Side-chain swaps in a minibinder against a HigB family toxin

The target is a HigB family toxin from a type II toxin-antitoxin system of Bacteroidota. Its site is a patch of beta strands and neighbouring loops, met by the second and third helices of a 67-residue minibinder.

Target sequence: MKVHLIKESTIDRFTLDHARSKSSFDEWLKKLKTAIWHSPADIRGSYPAADLLGNGSDRVIFDIGGNNYHMVCKYFFGPNRVHLSICWIGTHAEYTHLCRRGLQYPIYIY

Starting binder sequence: MSLLQRVIELAERIGSPDAEFFVEVLKYSFLEIDPAGRVSRAVLKRIARRLLKNEDEFREVERLINQ

Predicted starting complex, target first:
């Protein structure tokens, strides 16, 4: 199934504030456009470093620009598309803080 | 209006992050493909159970589906 990306504007806002991240996000987006996923495990086929959080959260963490940035997404495997929504983006330090509070599971940015 | 459209309207009124994601899924996976909004109550309920983690939100949507 092809991927339907939701809240892509979150990337645009982040890259405006973190210009060095732009090319890494462009590379991530280019790969996403050709991704075909049938289950959450296939996400790691496209992005081997991706972290599937489990616990029924339907959350995955992408590493962007190596270990510099992390992107928290929520997914749903629908009948004909995988829906992927961007929930949060931050630096590695911000992500470490987020995880110490357990917020990687419930967090959304709109 | 179809049941699908009524469920979408209710979820839009709830307006929580889970409800907004639910709306995007319903619009993109069902309403866009079939504008008549034909989808079974069982399928709608299953998706709502999966996506609406808040129990009060789920029960509100479930009540509409079960009418």
């Amino acid at each position: 199934m092809k991927v339907h990306l939701i809240k892509e504007s979150t990337i645009d806002r982040f890259t405006l504030d973190h210009a060095r991240s732009k090319s890494s996000f462009d590379e991530w987006l280019k790969k996403l456009k050709t991704a075909i996923w049938h289950s959450p495990a296939d996400i790691r086929g496209s992005y081997p470093a991706a972290d599937l959080l489990g616990n029924g959260s339907d959350r995955v963490i992408f590493d962007i620009g190596g270990n510099n940035y992390h992107m928290v997404c929520k997914y749903f495997f629908g009948p004909n598309r995988v829906h992927l929504s961007i929930c949060w983006i931050g630096t590695h330090a911000e992500y470490t803080h987020l995880c110490r509070r357990g917020l990687q599971y419930p967090i959304y940015i709109y | 209006m179809s049941l699908l459209q009524r469920v979408i309207e209710l979820a839009e009124r709830i307006g929580s992050p889970d409800a907004e994601f639910f709306v995007e899924v319903l619009k993109y996976s069902f309403l866009e493909i079939d504008p008549a909004g034909r989808v079974s109550r069982a399928v709608l309920k299953r998706i709502a159970r999966r996506l609406l983690k808040n129990e009060d939100e789920f029960r509100e949507v479930e009540r509409l589906i079960n009418q």

The target's strands supply His4, Ile6, Lys74, Phe76, His83 and Ser85, while its loops add Asp58, the stretch from Gly78 to Arg81, Tyr108 and Tyr110. None of these binders has been made or assayed; all structures and binding effects are predictions. Each mutant is built on the current lead, the best design so far, and compared with it.

The first mutant is p.Ile33Leu, in helix 2, where the binder's isoleucine only grazes target Asn80. Against the starting design, predicted binding is a tie. Leucine rests more fully on Asn80, but that contact seems to be worth little. The starting design remains the current lead.

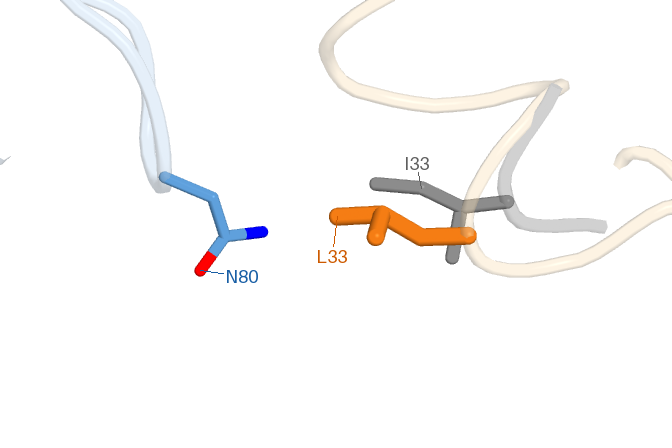
The p.Ile33Leu swap beside target Asn80, with the old side chain in gray, the new one in orange and target residues in blue. These views use one predicted model apiece and draw its polar contacts as dashes; the text counts only contacts that most of the models share.

Next is p.Ser29Thr, also in helix 2. The serine lies against target Pro79 and hydrogen-bonds to target His83. After the swap, predicted affinity is higher. Threonine keeps both interactions, while binder Phe30 eases off Pro79. The contacts do not explain the gain, though the branched side chain may hold its hydroxyl steadier. This mutant becomes the current lead.

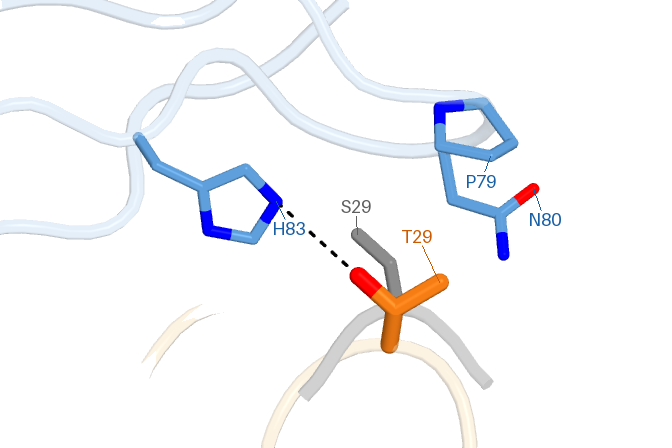
The p.Ser29Thr swap with target Pro79, Asn80 and His83.

The mutant p.Pro17Leu + p.Arg50Lys + p.Leu51Val spans both interface helices. In helix 2, Pro17 touches target Tyr108 and Tyr110. In helix 3, Arg50 forms a salt bridge with target Asp58 and joins Leu51 against target Phe76. For this variant, computed binding strength shrinks. Lys50 and Val51 preserve their predecessors' contacts, whereas Leu17 keeps only Tyr108. Losing Tyr110 is a plausible cause, but this comparison cannot separate the swaps. None is kept.

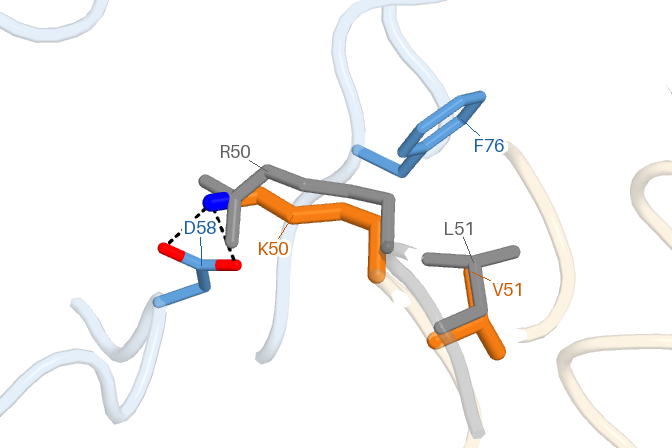
The p.Arg50Lys and p.Leu51Val swaps with target Asp58 and Phe76.

In p.Tyr28Asn, the outgoing helix 2 tyrosine lies across target His4, Arg81 and His83. With asparagine present, modelled binding appears enhanced. The smaller side chain still meets both histidines and gives up Arg81. A lost contact is no obvious reason for a gain, so perhaps the bulky ring fits this spot awkwardly. Asn28 joins Thr29 in the current lead.

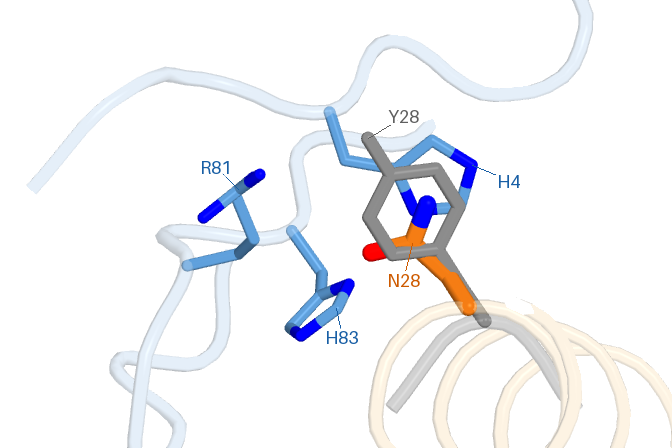
The p.Tyr28Asn swap with target His4, Arg81 and His83.

The swap p.Glu24Leu replaces a helix 2 glutamate that leans on target Ile6. The prediction is a binder likely much looser than the current lead. Leucine still reaches Ile6, but binder Asn28 loses touch with target His83. Although leucine looks a natural partner for isoleucine, its branching may shift the helix, or the negative charge may matter. Glu24 stays.

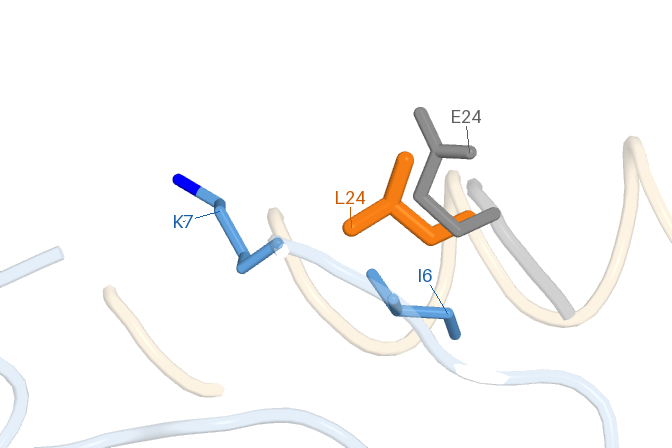
The p.Glu24Leu swap with target Ile6 and Lys7.

One position along, p.Val25Met changes a valine seated against target Phe76 and His83. Mutant versus current lead, the predicted advantage goes to the lead by a wide margin. Methionine touches the same residues, which suggests a problem of fit: a long, flexible chain may crowd a space that suits compact valine. The swap is dropped.

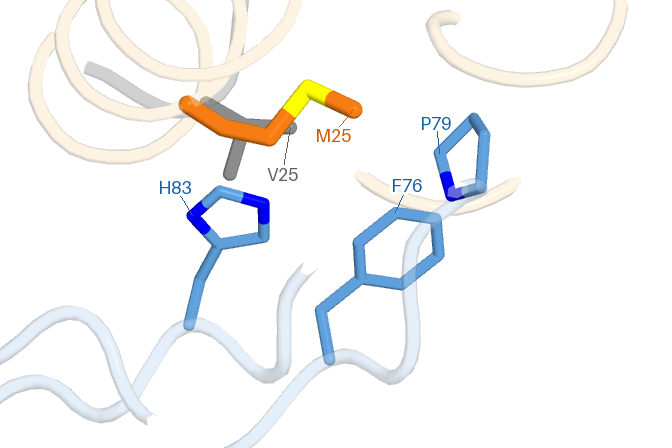
The p.Val25Met swap with target Phe76, Pro79 and His83.

In helix 3, p.Leu51Trp replaces the leucine resting on target Phe76. After this swap, expected affinity is far lower. The mutant cannot be placed reliably on the target, so its contacts are unknown. The indole may simply be too large for the space beside Phe76. Leu51 is retained.

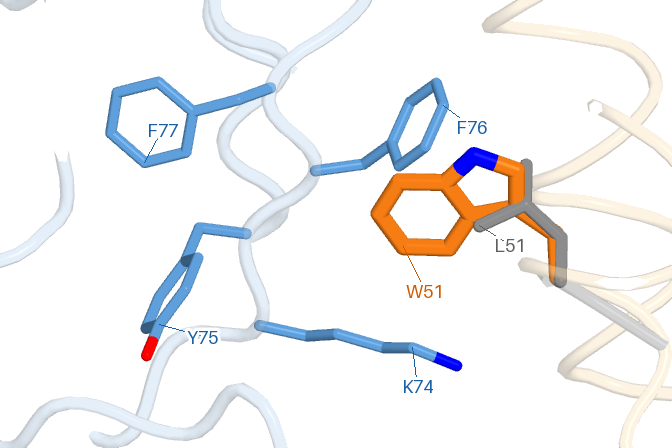
The p.Leu51Trp mutant laid onto the earlier design's pose, with target Lys74, Tyr75, Phe76 and Phe77.

Now p.Pro17Leu comes alone, changing the helix 2 proline that contacts target Tyr108 and Tyr110. For this variant, the predicted strength of binding falls. Leucine again holds Tyr108 and loses Tyr110. Proline rings often sit well against aromatic faces, and that fit probably helps here. This swap could therefore account for some of the earlier triple mutant's decline. Pro17 stays.

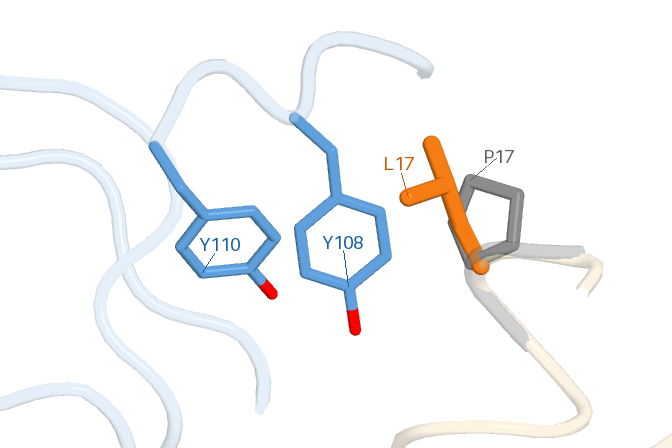
The p.Pro17Leu swap with target Tyr108 and Tyr110.

The mutant p.Thr29Glu revisits the helix 2 threonine that touches target Pro79 and hydrogen-bonds to target His83. In the presence of glutamate, computed binding appears stronger. The new side chain lies along target Gly78, Pro79, Asn80 and His83. It hydrogen-bonds to the backbone of Asn80 and Arg81 and to the side chains of Asn80 and His83. A carboxylate is a good acceptor for a loop's backbone NH groups, and its longer reach likely lets it anchor there. Glu29 enters the current lead.

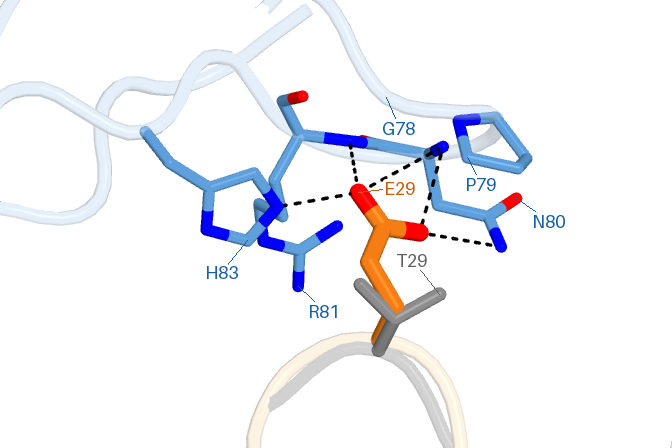
The p.Thr29Glu swap with target Gly78, Pro79, Asn80, Arg81 and His83.

In the binder loop after helix 3, p.Lys53Tyr replaces a lysine that hydrogen-bonds to the backbone of target Gly56. This binder is predicted to be looser than the current lead. Tyrosine gives up that bond and settles against target Lys74, apparently a poor trade for a flexible, charged donor. Lys53 is kept.

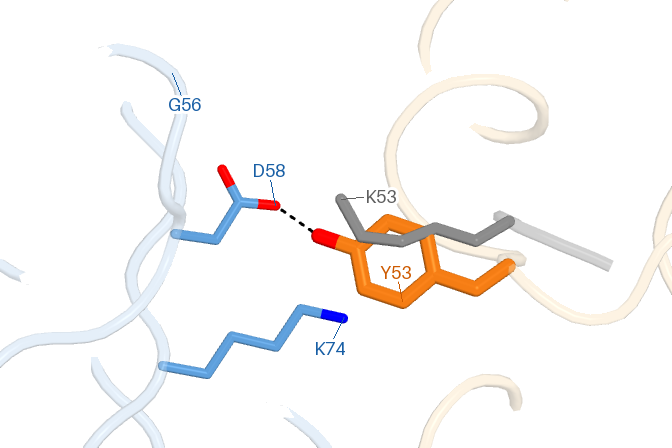
The p.Lys53Tyr swap with target Gly56, Asp58 and Lys74.

With p.Glu29Ser, the starting residue returns in place of the glutamate bonded to target Asn80, Arg81 and His83. Set against the current lead, the mutant is at a disadvantage in predicted binding. Serine retains only the hydrogen bond to His83. Since serine, threonine and glutamate all make that bond, glutamate's edge probably comes from its hold on the target loop. Glu29 stays.

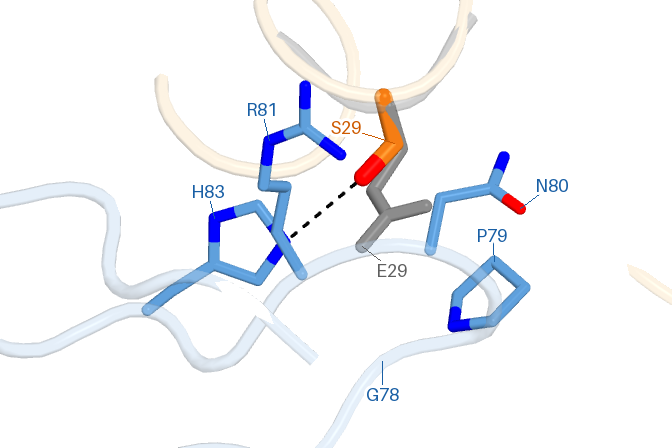
The p.Glu29Ser swap with target Gly78, Pro79, Asn80, Arg81 and His83.

Next door in helix 2, p.Phe30Met changes a phenylalanine that just brushes target Pro79. After the swap, modelled affinity is about the same. Methionine finds no lasting partner on the target, though binder Ile33 now meets target Arg81 and binder Ile47 meets Pro79. Position 30 seems peripheral, and the current lead is unchanged.

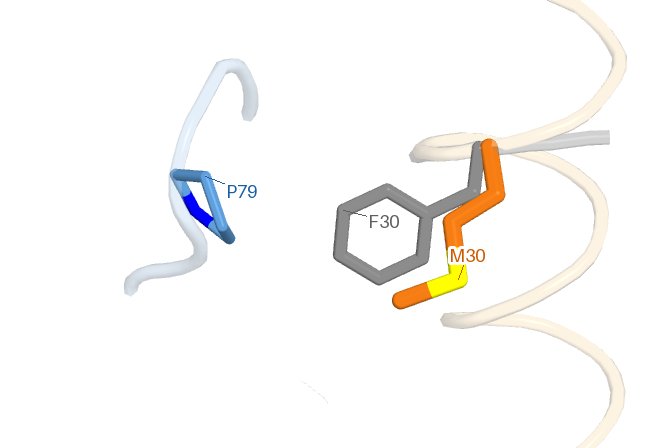
The p.Phe30Met swap with target Pro79.

The single swap p.Arg50Lys alters the helix 3 arginine that pairs with target Asp58 and lies against target Phe76. For this variant, predicted binding strength holds roughly level. Lysine keeps Phe76 but makes no salt bridge this time, while binder Pro17 regains a contact with target Tyr110 that has slackened in the lead. Either the bridge contributes little or the two changes offset each other. Arg50 remains.

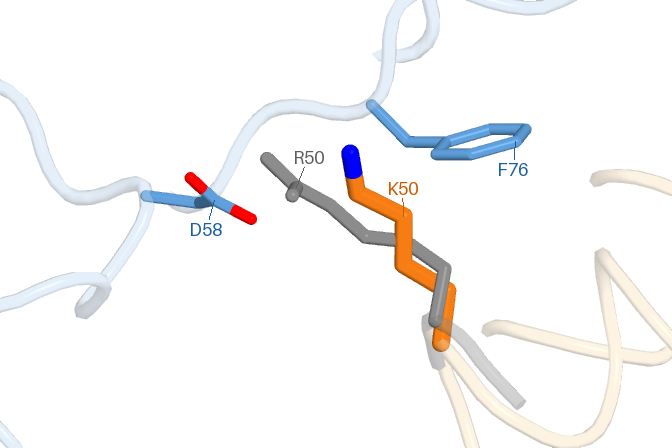
The p.Arg50Lys swap with target Asp58 and Phe76.

The mutant p.Glu20Met + p.Asn28Val + p.Ile33Leu runs along helix 2. Glu20 skims target Tyr110, Asn28 contacts target His4 and His83, and Ile33 hardly reaches target Asn80. With these swaps present, predicted binding appears enhanced. Met20 lies against Tyr110, Val28 keeps both histidines, and Leu33 rests on target Arg81. Binder Pro17 also recovers Tyr110, and binder Phe21 gains target Tyr108. Better nonpolar cover of the tyrosines is a reasonable explanation, but no single swap can be credited; p.Ile33Leu alone is a tie in the starting design. All three pass into the current lead.

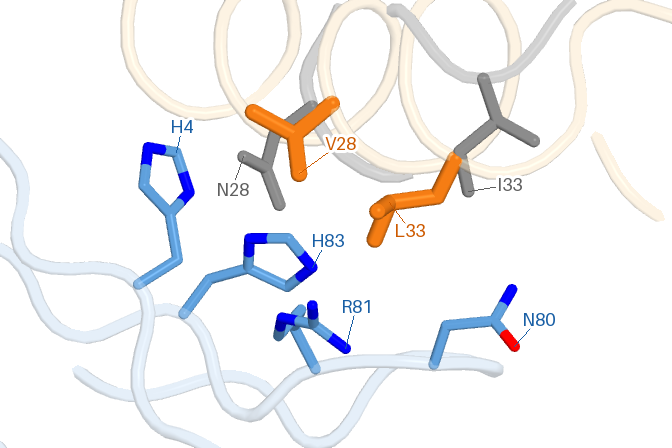
The p.Asn28Val and p.Ile33Leu swaps with target His4, Asn80, Arg81 and His83.

The swap p.Val25Lys returns to the helix 2 valine against target Phe76 and His83. The computed outcome is a binder likely far looser than the current lead. No dependable bound arrangement emerges, so there are no contacts to read. Lysine, like methionine, may be too long here, and burying its charge would add a further cost. Val25 stays.

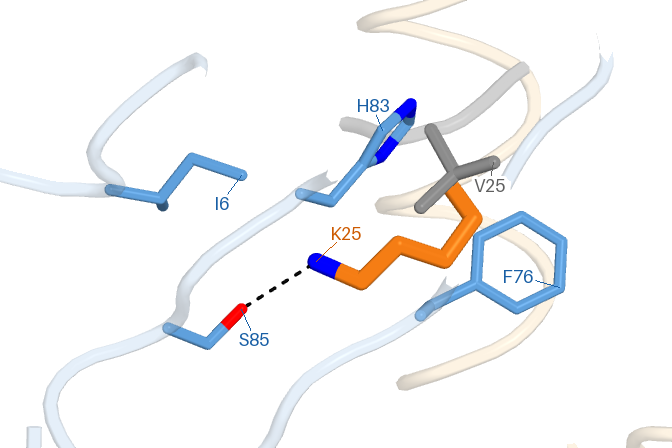
The p.Val25Lys swap with target Ile6, Phe76, His83 and Ser85.

In p.Leu51Tyr, the helix 3 leucine on target Phe76 becomes tyrosine. Mutant versus current lead, predicted binding heavily favors the lead. Tyrosine still touches Phe76, but contacts along helix 2 rearrange. Binder Asp18 loses its salt bridge to target Lys74, binder Phe21 also leaves Lys74, and binder Pro17 leaves target Tyr108. Instead, Asp18 meets Tyr108, Phe21 meets target Tyr110, and binder Glu24 hydrogen-bonds to Tyr110. As with tryptophan, an aromatic ring seems too bulky here and may push the binder out of its seat. Leu51 is retained.

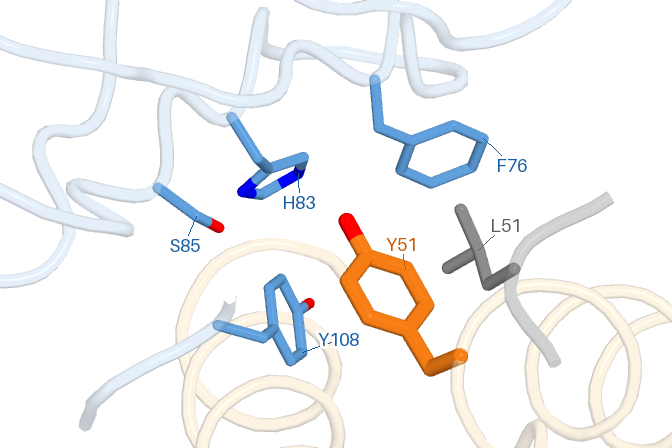
The p.Leu51Tyr swap with target Phe76, His83, Ser85 and Tyr108.

The best design overall carries p.Glu20Met + p.Tyr28Val + p.Ser29Glu + p.Ile33Leu relative to the start. It is predicted to bind far better than the starting design, and its interface is modelled with confidence.

Final binder sequence: MSLLQRVIELAERIGSPDAMFFVEVLKVEFLELDPAGRVSRAVLKRIARRLLKNEDEFREVERLINQ

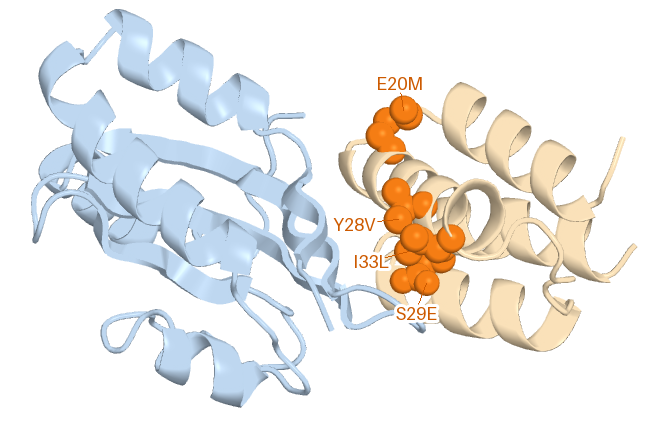
The whole final complex, with the target in pale blue, the binder in pale orange and side chains that differ from the start as orange spheres.

For this target, the predictions favor a closely fitted nonpolar centre. Binder Phe21, never varied here, spreads across target Ile6, Lys74, Phe76, His83, Ser85 and Tyr108, while binder Val25, Ile47 and Leu51 gather around Phe76. Position 25 is best left a compact valine and position 51 a leucine. At one end of helix 2, the best-supported gain is glutamate at 29, hydrogen-bonded to the target loop at Asn80 and Arg81, with a residue smaller than tyrosine at 28. At the other end, proline at 17 suits the target's tyrosines. Binder Met20, Val28 and Leu33 are favored as a set. Binder Asp18 and Arg50 pair with target Lys74 and Asp58, respectively, although lysine serves about equally at 50, as does methionine in place of binder Phe30.

The largest predicted penalties come from long side chains at binder position 25, bulky aromatics at 51 and leucine in place of Glu24. Leucine at 17, tyrosine at 53 and a return to serine at 29 are also disfavored.